The target is the endoribonuclease YbeY from an unclassified member of the Parcubacteria group. Its site takes in the N-terminal strand and following loop, neighboring strands, and one face of a helix.

Target sequence: MTAFRNLTKQKPPVLAWQKLKNYVLGGKYELSLVLAGDRLLKNLNKRYRKKNKSADILSFSLSKNQGEIFINLKRCRRDLAFFYIHGLLHLKGLSHGVKMKNKEEAIMKKFGIKNYGK

Starting nanobody: QVQLQESGGGLVQAGGSLRLSCATSTHISSRYVMAWFRQAPGKEREFVAVLLGLRGVTDYANSVKNRFTISRDNAKNTVYLQMNSLKPEDTAVYYCAASRGNITARLPDGYDNWGQGTQVTVSS

In silico complex, binder last:
Amino acid sequence: MTAFRNLTKQKPPVLAWQKLKNYVLGGKYELSLVLAGDRLLKNLNKRYRKKNKSADILSFSLSKNQGEIFINLKRCRRDLAFFYIHGLLHLKGLSHGVKMKNKEEAIMKKFGIKNYGK
Amino acid sequence: QVQLQESGGGLVQAGGSLRLSCATSTHISSRYVMAWFRQAPGKEREFVAVLLGLRGVTDYANSVKNRFTISRDNAKNTVYLQMNSLKPEDTAVYYCAASRGNITARLPDGYDNWGQGTQVTVSS
Repeated sequence: MTAFRNLTKQKPPVLAWQKLKNYVLGGKYELSLVLAGDRLLKNLNKRYRKKNKSADILSFSLSKNQGEIFINLKRCRRDLAFFYIHGLLHLKGLSHGVKMKNKEEAIMKKFGIKNYGK
Repeated sequence: QVQLQESGGGLVQAGGSLRLSCATSTHISSRYVMAWFRQAPGKEREFVAVLLGLRGVTDYANSVKNRFTISRDNAKNTVYLQMNSLKPEDTAVYYCAASRGNITARLPDGYDNWGQGTQVTVSS
């Protein structure tokens, strides 16, 4: 199940949020997805990553079947689908690199997703 | 479905403080978004504060920022609103709200569980 929470005043693009989550993480995975702005992502990055700057995305794995993704809608609106898929793959346990990039492209192609940001 | 009950309202002089409590009928897990809204006579319900997520992320309406604090005590299944430096314009019925669903936090539309409200009256 995906719990989607928008803390911004902007509407997000339409995206297959639940279908993507189920494809990458499985149907039993409980995902909390939060869309927010620079202030929240900067505070989280400072508190949990000890970095005093905003972030595009932060992922927190809590168990094998539970996690959170925070996405900075202000910074990521144009590429929101890419960042969401990136976060899902990170929760699945992939690290940055060629394998992650290849899986990102494959998933975007499978779901017919194009990165048309502003 | 969770049942919510507010308490702690009352009459207070301007500059004073109150702490509102929102008791829940069951454990409020990290899966719930908890919020406070308020409604003055003749006005629509307005957002006050929200608390969500495993990290206890909070956000506030500009009119109450730095004066009000939302918090939770998971052991007591209770969410609080600490209200400091109260002003007459804070006079309203305060409502606790909850959702496990998809929401835009500042809008009441996605909250499907509400308390009956508690009156806060700030006199000058």

Numbering runs sequentially along each chain, not by an antibody scheme. All structures and binding effects here are computed and would need confirming by experiment.

The first step is p.Arg31Lys in the binder's CDR1, where arginine forms a salt bridge with target Glu30 and a backbone hydrogen bond to target Arg5. With lysine present, the binder's hold is predicted to loosen. Its placement is too uncertain to assign contacts. Since the charge is preserved, arginine's longer reach and forked hydrogen-bonding tip may be what matters.

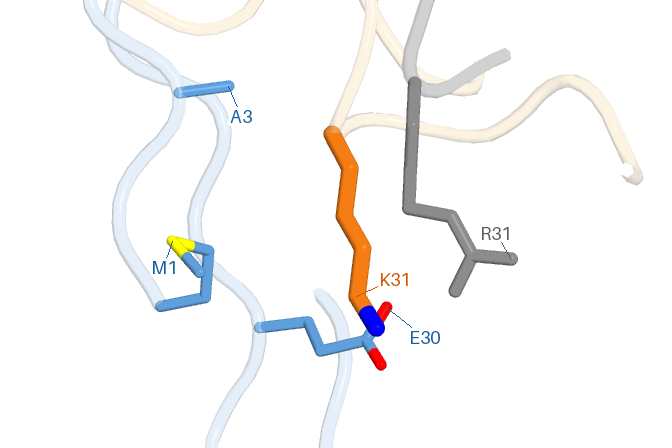
p.Arg31Lys beside target Met1, Ala3 and Glu30, with the old side chain gray, the new one orange and target residues blue. Dashes in these pictures mark polar contacts in a single prediction; some don't hold up in repeat predictions, and the text doesn't count them.

Next comes p.Arg31Glu + p.Arg55Met + p.Val57Ile + p.Asp59Leu. Binder Arg31 and Arg55 pair with target Glu30 and Glu68, respectively. Arg55 also rests against target Tyr48, Phe60 and Phe70, Val57 meets target Leu40 and Phe70, and Asp59 grazes target Leu7. In the model, this set seems to hurt binding badly. No reliable pose emerges. Removing both salt bridges and placing an acid near target Glu30 are plausible causes.

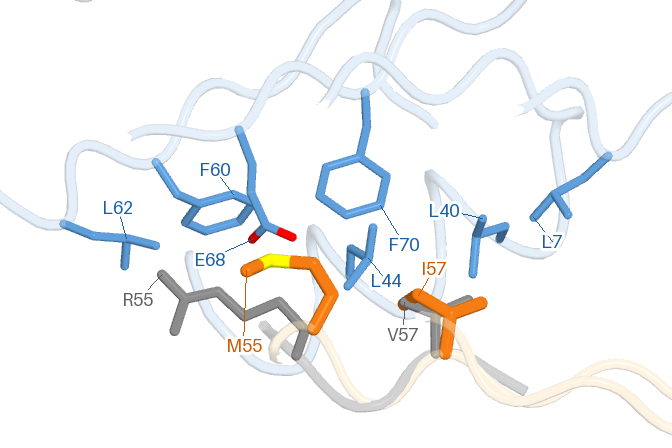
p.Arg55Met + p.Val57Ile overlaid on the earlier pose, near target Leu40, Phe60, Glu68 and Phe70.

In CDR3, p.Asn102Asp changes a residue that lies against target Phe4 and hydrogen-bonds to its backbone. The calculations indicate that it favors complex formation, and it is carried forward. Aspartate makes the same contacts, so these do not explain the gain. Its negative charge may suit a target segment bearing Arg5 and Lys9.

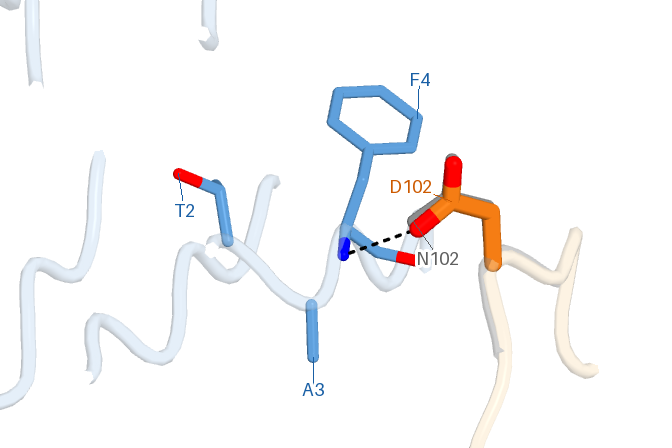
p.Asn102Asp beside target Thr2, Ala3 and Phe4.

The following step is p.Arg31Ser + p.Gly101Pro + p.Asp102Glu + p.Thr104Ser. Binder Arg31 and Gly101 make backbone hydrogen bonds to target Arg5, with Arg31 also engaging target Glu30, while Asp102 and Thr104 touch target Phe4 and Asn6. This variant likely ranks far below the best design so far. Its docking is unresolved. Proline may distort CDR3 and serine cannot form the salt bridge, but neither effect is isolated.

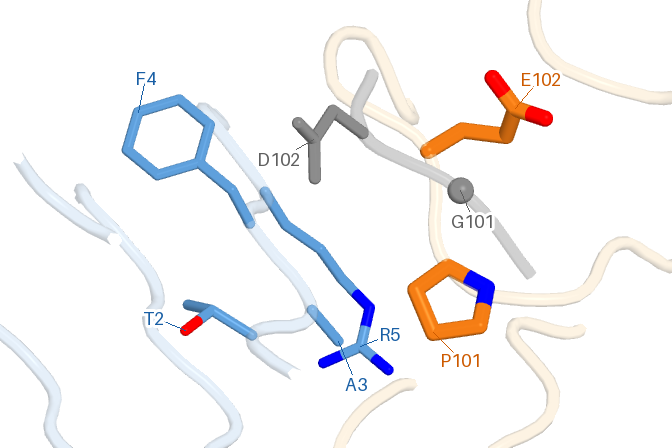
p.Gly101Pro + p.Asp102Glu beside target Thr2, Ala3, Phe4 and Arg5.

In p.Ser30Gly + p.Thr58Ile + p.Thr104Ile, binder Ser30 and Thr58 only brush target Gln66 and Leu40, respectively, while Thr104 sits against target Asn6. Predicted association is strongly disfavored relative to the best design so far. There is no dependable geometry to explain why. Isoleucine may be a poor neighbor for the polar asparagine, or glycine may slacken CDR1.

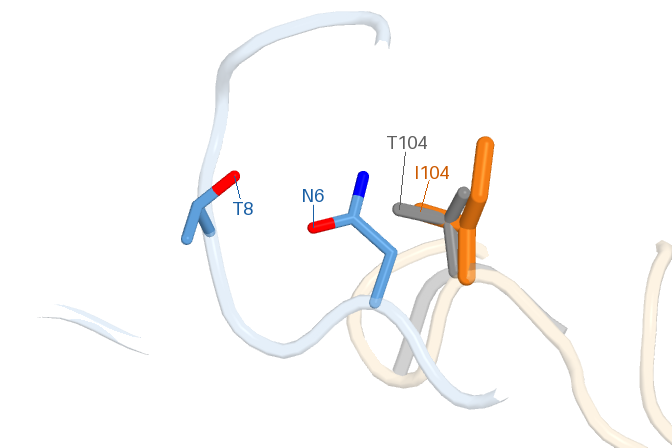
p.Thr104Ile overlaid on the earlier pose, near target Asn6 and Thr8.

Then comes p.Leu54Ala + p.Gly101Leu + p.Thr104Ser. Binder Leu54 touches target Leu62 and bonds through its backbone to target Glu68; Gly101 and Thr104 meet target Arg5 and Asn6. The computed effect on binding is very unfavorable. The complex is poorly defined, perhaps because alanine gives up hydrophobic contact while leucine crowds a position suited to glycine.

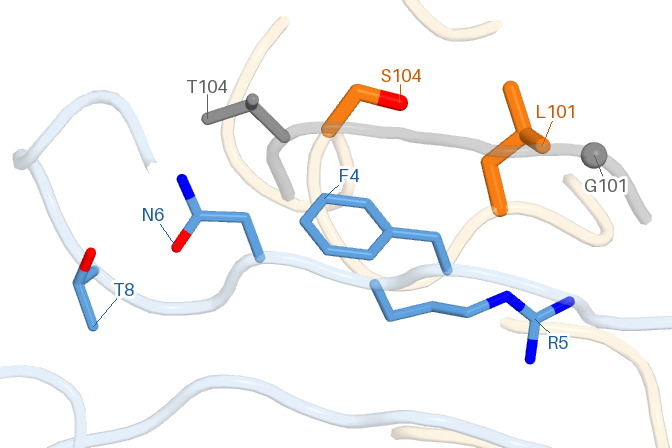
p.Gly101Leu + p.Thr104Ser overlaid on the earlier pose, near target Phe4, Arg5, Asn6 and Thr8.

The step p.Val33Thr + p.Leu54Arg + p.Arg55Gly + p.Asp102Asn alters residues touching, in order, the target's Arg5, its Leu62 and Glu68, its Tyr48, Phe60 and Glu68, and its Phe4. With these substitutions, the binder's hold is expected to loosen greatly. No trustworthy arrangement results. Besides undoing the aspartate gain, the set puts a charge beside target Leu62 and uncovers the aromatic patch, both probably costly.

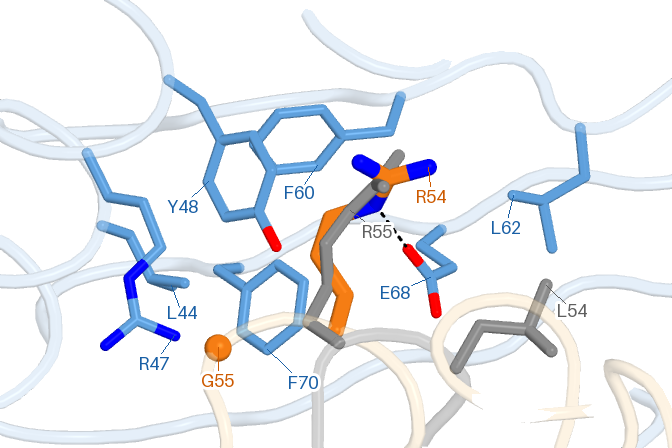
p.Leu54Arg + p.Arg55Gly near target Tyr48, Phe60, Leu62 and Glu68.

In p.Leu54Met + p.Arg55Leu + p.Arg106Leu, the same CDR2 pair changes along with binder Arg106, which lies against target Lys9. The combination seems to help modelled binding and joins Asp102 in the best design so far. Met54 spreads across target Glu30, Ser32, Leu62, Gln66, Gly67 and Glu68. Leu55 covers target Tyr48, Phe60 and Phe70, with a backbone hydrogen bond to Glu68 in place of the salt bridge. Leu106 reaches target Leu7 as well as Lys9, although binder Ile103 loses touch with target Arg5. Methionine's flexibility, a nonpolar partner for the aromatic rings and less positive charge near the lysine may all contribute.

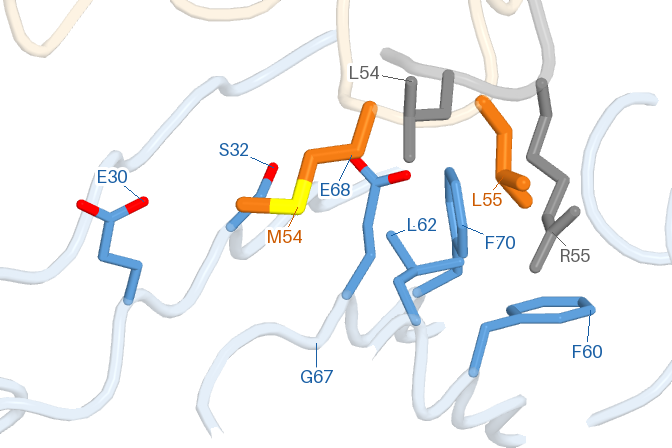
p.Leu54Met + p.Arg55Leu among target Glu30, Ser32, Phe60, Leu62, Glu68 and Phe70.

Next is p.Val33Thr + p.Leu52Ala + p.Thr104Gln + p.Gly110Ser. Binder Val33 touches target Arg5, Leu52 touches target Arg5, Leu7 and Val34, Thr104 meets target Asn6, and Gly110 has no lasting contact. The variant is predicted to rank above the best design so far, and all four substitutions are kept. Thr33 and Gln104 now hydrogen-bond to target Arg5 and Asn6, Ala52 makes only glancing contact, and Ser110 stays uninvolved. Target Arg5 exchanges a backbone bond from binder Arg100 for one from Ser30, while binder Val50 and Val57 gain contact with target Leu7 and Leu44. The new polar partners may suit the strand, and the smaller alanine may let its neighbors settle closer.

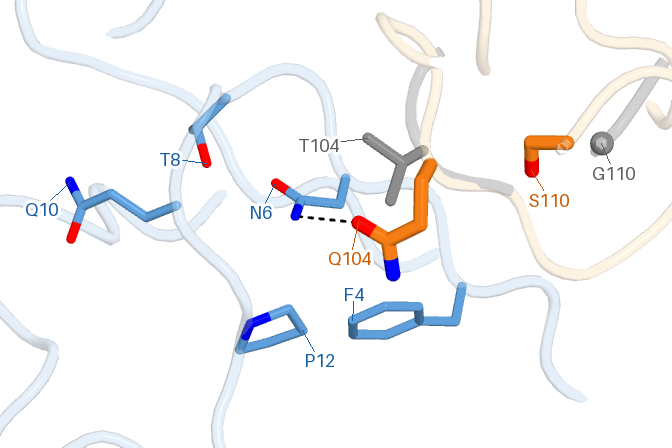
p.Thr104Gln + p.Gly110Ser with target Phe4, Asn6, Thr8, Gln10 and Pro12.

The step p.Gly53Met + p.Met54Asn + p.Gln104Ser replaces a glycine skimming target Arg5, Ser32 and Glu68, the broadly contacting methionine, and the glutamine bonded to target Asn6. Computed association is heavily disfavored relative to the best design so far. The binder cannot be placed with confidence. Position 53 may lack room for methionine, and the two shorter side chains probably give up contact.

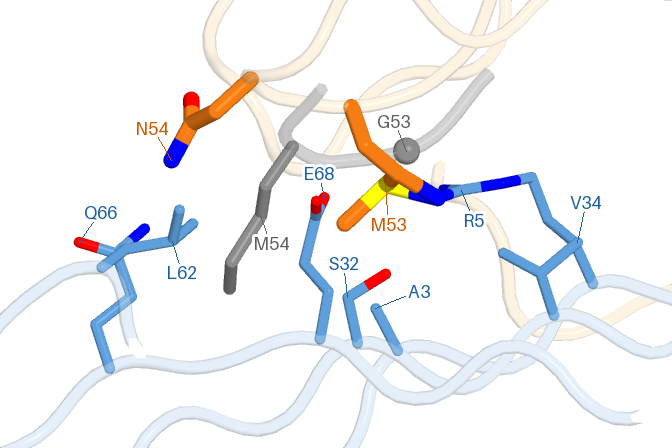
p.Gly53Met + p.Met54Asn near target Arg5, Ser32, Leu62 and Glu68.

On its own, p.Leu55Gly removes the side chain resting on target Phe60 and Phe70. The predicted effect on binding is very unfavorable. The backbone bond to target Glu68 survives, and binder Leu106 gains contact with target Thr8, so the likely cost is the lost hydrophobic cover over the rings.

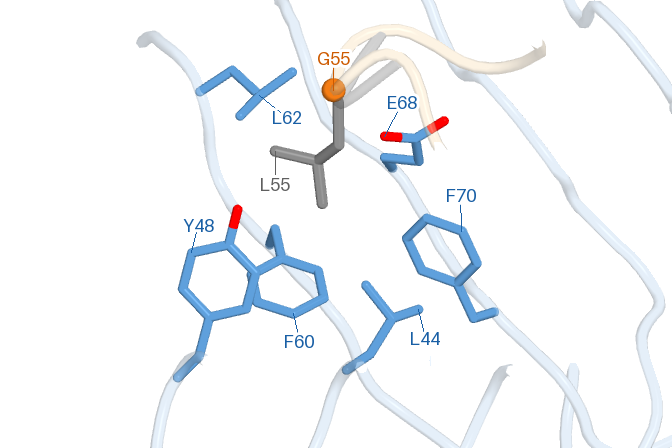
p.Leu55Gly near target Tyr48, Phe60, Glu68 and Phe70.

At the same position, p.Leu55Tyr offers those target phenylalanines an aromatic partner. With tyrosine present, the modelled hold loosens sharply. Tyr55 touches target Tyr48, Phe60, Leu62 and Phe70 and keeps the backbone bond to Glu68, but binder Tyr60 loses its backbone bond to target Arg39. The bulkier ring may shift the binder away from the helix, so wider contact need not mean a better fit.

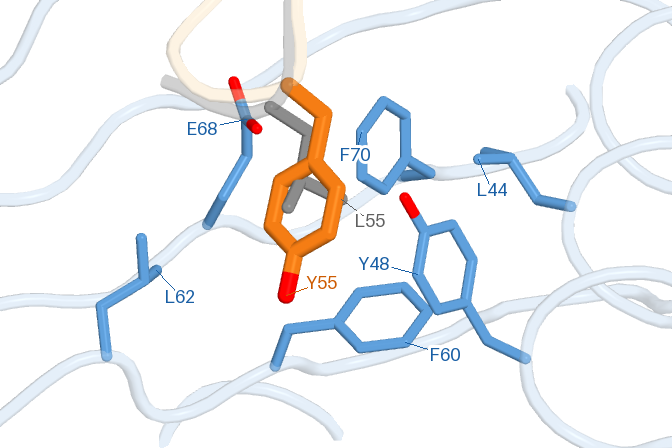
p.Leu55Tyr near target Tyr48, Phe60, Leu62 and Phe70.

In p.Met54Leu + p.Leu55Gly + p.Leu106Arg, the outgoing residues cover the target's surface around Leu62, its phenylalanine pair, and its Leu7 and Lys9. This binder likely ranks far below the best design so far. Its position on the target is uncertain. Gly55 alone already carries a large penalty, so the cost of the two reversions cannot be judged.

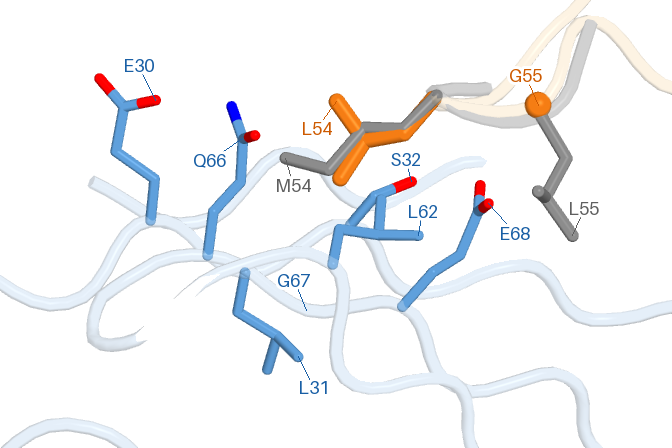
p.Met54Leu + p.Leu55Gly near target Glu30, Ser32, Leu62, Gln66 and Glu68.

Another step is p.Arg31Tyr + p.Gly53Gln + p.Ile103Asn + p.Leu106Trp. Binder Arg31 pairs with target Glu30, Gly53 skims target Ser32, Ile103 bonds backbone to backbone with target Phe4 and Asn6, and Leu106 meets target Leu7 and Lys9. Predicted association is strongly disfavored. No clear binding mode appears; the missing salt bridge and added bulk at positions 53 and 106 are possible reasons.

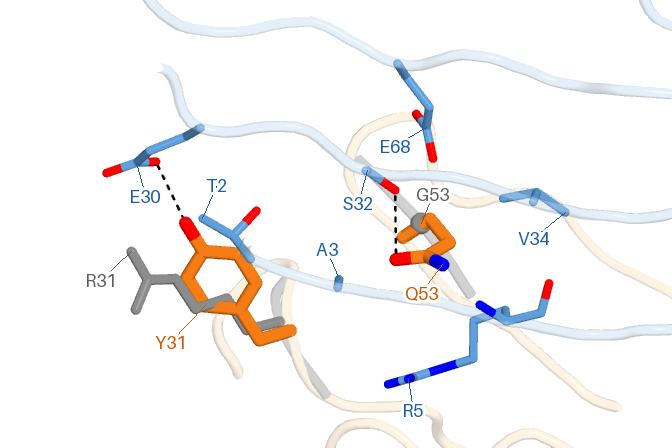
p.Arg31Tyr + p.Gly53Gln near target Arg5, Glu30, Ser32 and Glu68.

The step p.Met54Tyr + p.Asp102Gly + p.Ala105Thr + p.Leu106Phe changes the methionine over target Leu62 and CDR3 residues lining target Phe4, Asn6, Leu7 and Lys9. The computed effect is very unfavorable for binding. Tyr54 retains broad contact, but Gly102 loses the hydrogen bond to target Phe4. Binder Thr105, Phe106 and Val50 all lack contact with target Leu7, and links to target Leu44 and Arg39 disappear. New hydrogen bonds to the target backbone at Asn6 and Gln10 apparently cannot compensate.

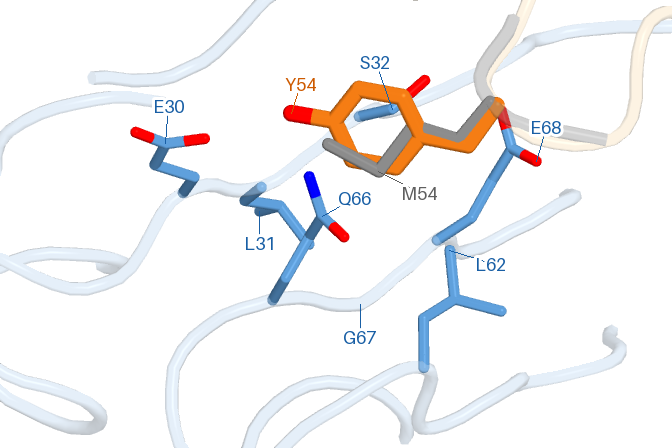
p.Met54Tyr among target Leu31, Ser32, Leu62, Gln66 and Glu68.

The best design overall carries p.Val33Thr + p.Leu52Ala + p.Leu54Met + p.Arg55Leu + p.Asn102Asp + p.Thr104Gln + p.Arg106Leu + p.Gly110Ser. It is predicted to bind far better than the start, with a confidently modelled interface.

Final sequence: QVQLQESGGGLVQAGGSLRLSCATSTHISSRYTMAWFRQAPGKEREFVAVLAGMLGVTDYANSVKNRFTISRDNAKNTVYLQMNSLKPEDTAVYYCAASRGDIQALLPDSYDNWGQGTQVTVSS

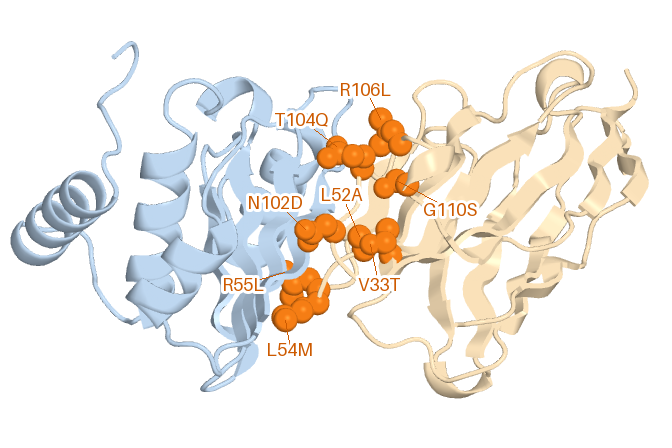
The final complex, with the target pale blue, the binder pale orange and side chains that differ from the start as orange spheres.

The predictions favor a binder that pairs with the target's N-terminal strand and covers the adjacent hydrophobic surface. Binder Ile103 and Ala105 supply the backbone pairing, supported by a short acid at 102 and a polar Gln104. Binder Ser30, Arg31 and Thr33 hydrogen-bond to target Arg5, with Arg31 also bridging to target Glu30, while Asp59, Tyr60 and Asn62 engage target Arg39. The nonpolar contacts appear to suit flexible or medium-sized side chains: binder Met54 over target Leu62, Leu55 on target Phe60 and Phe70, Val57 against the helix, and Val50 and Leu106 on target Leu7. Single substitutions argue against lysine at binder position 31 and glycine or tyrosine at 55. Replacing binder Gly53 or Gly101 with larger residues also looks best avoided, though that evidence comes only from combined substitutions.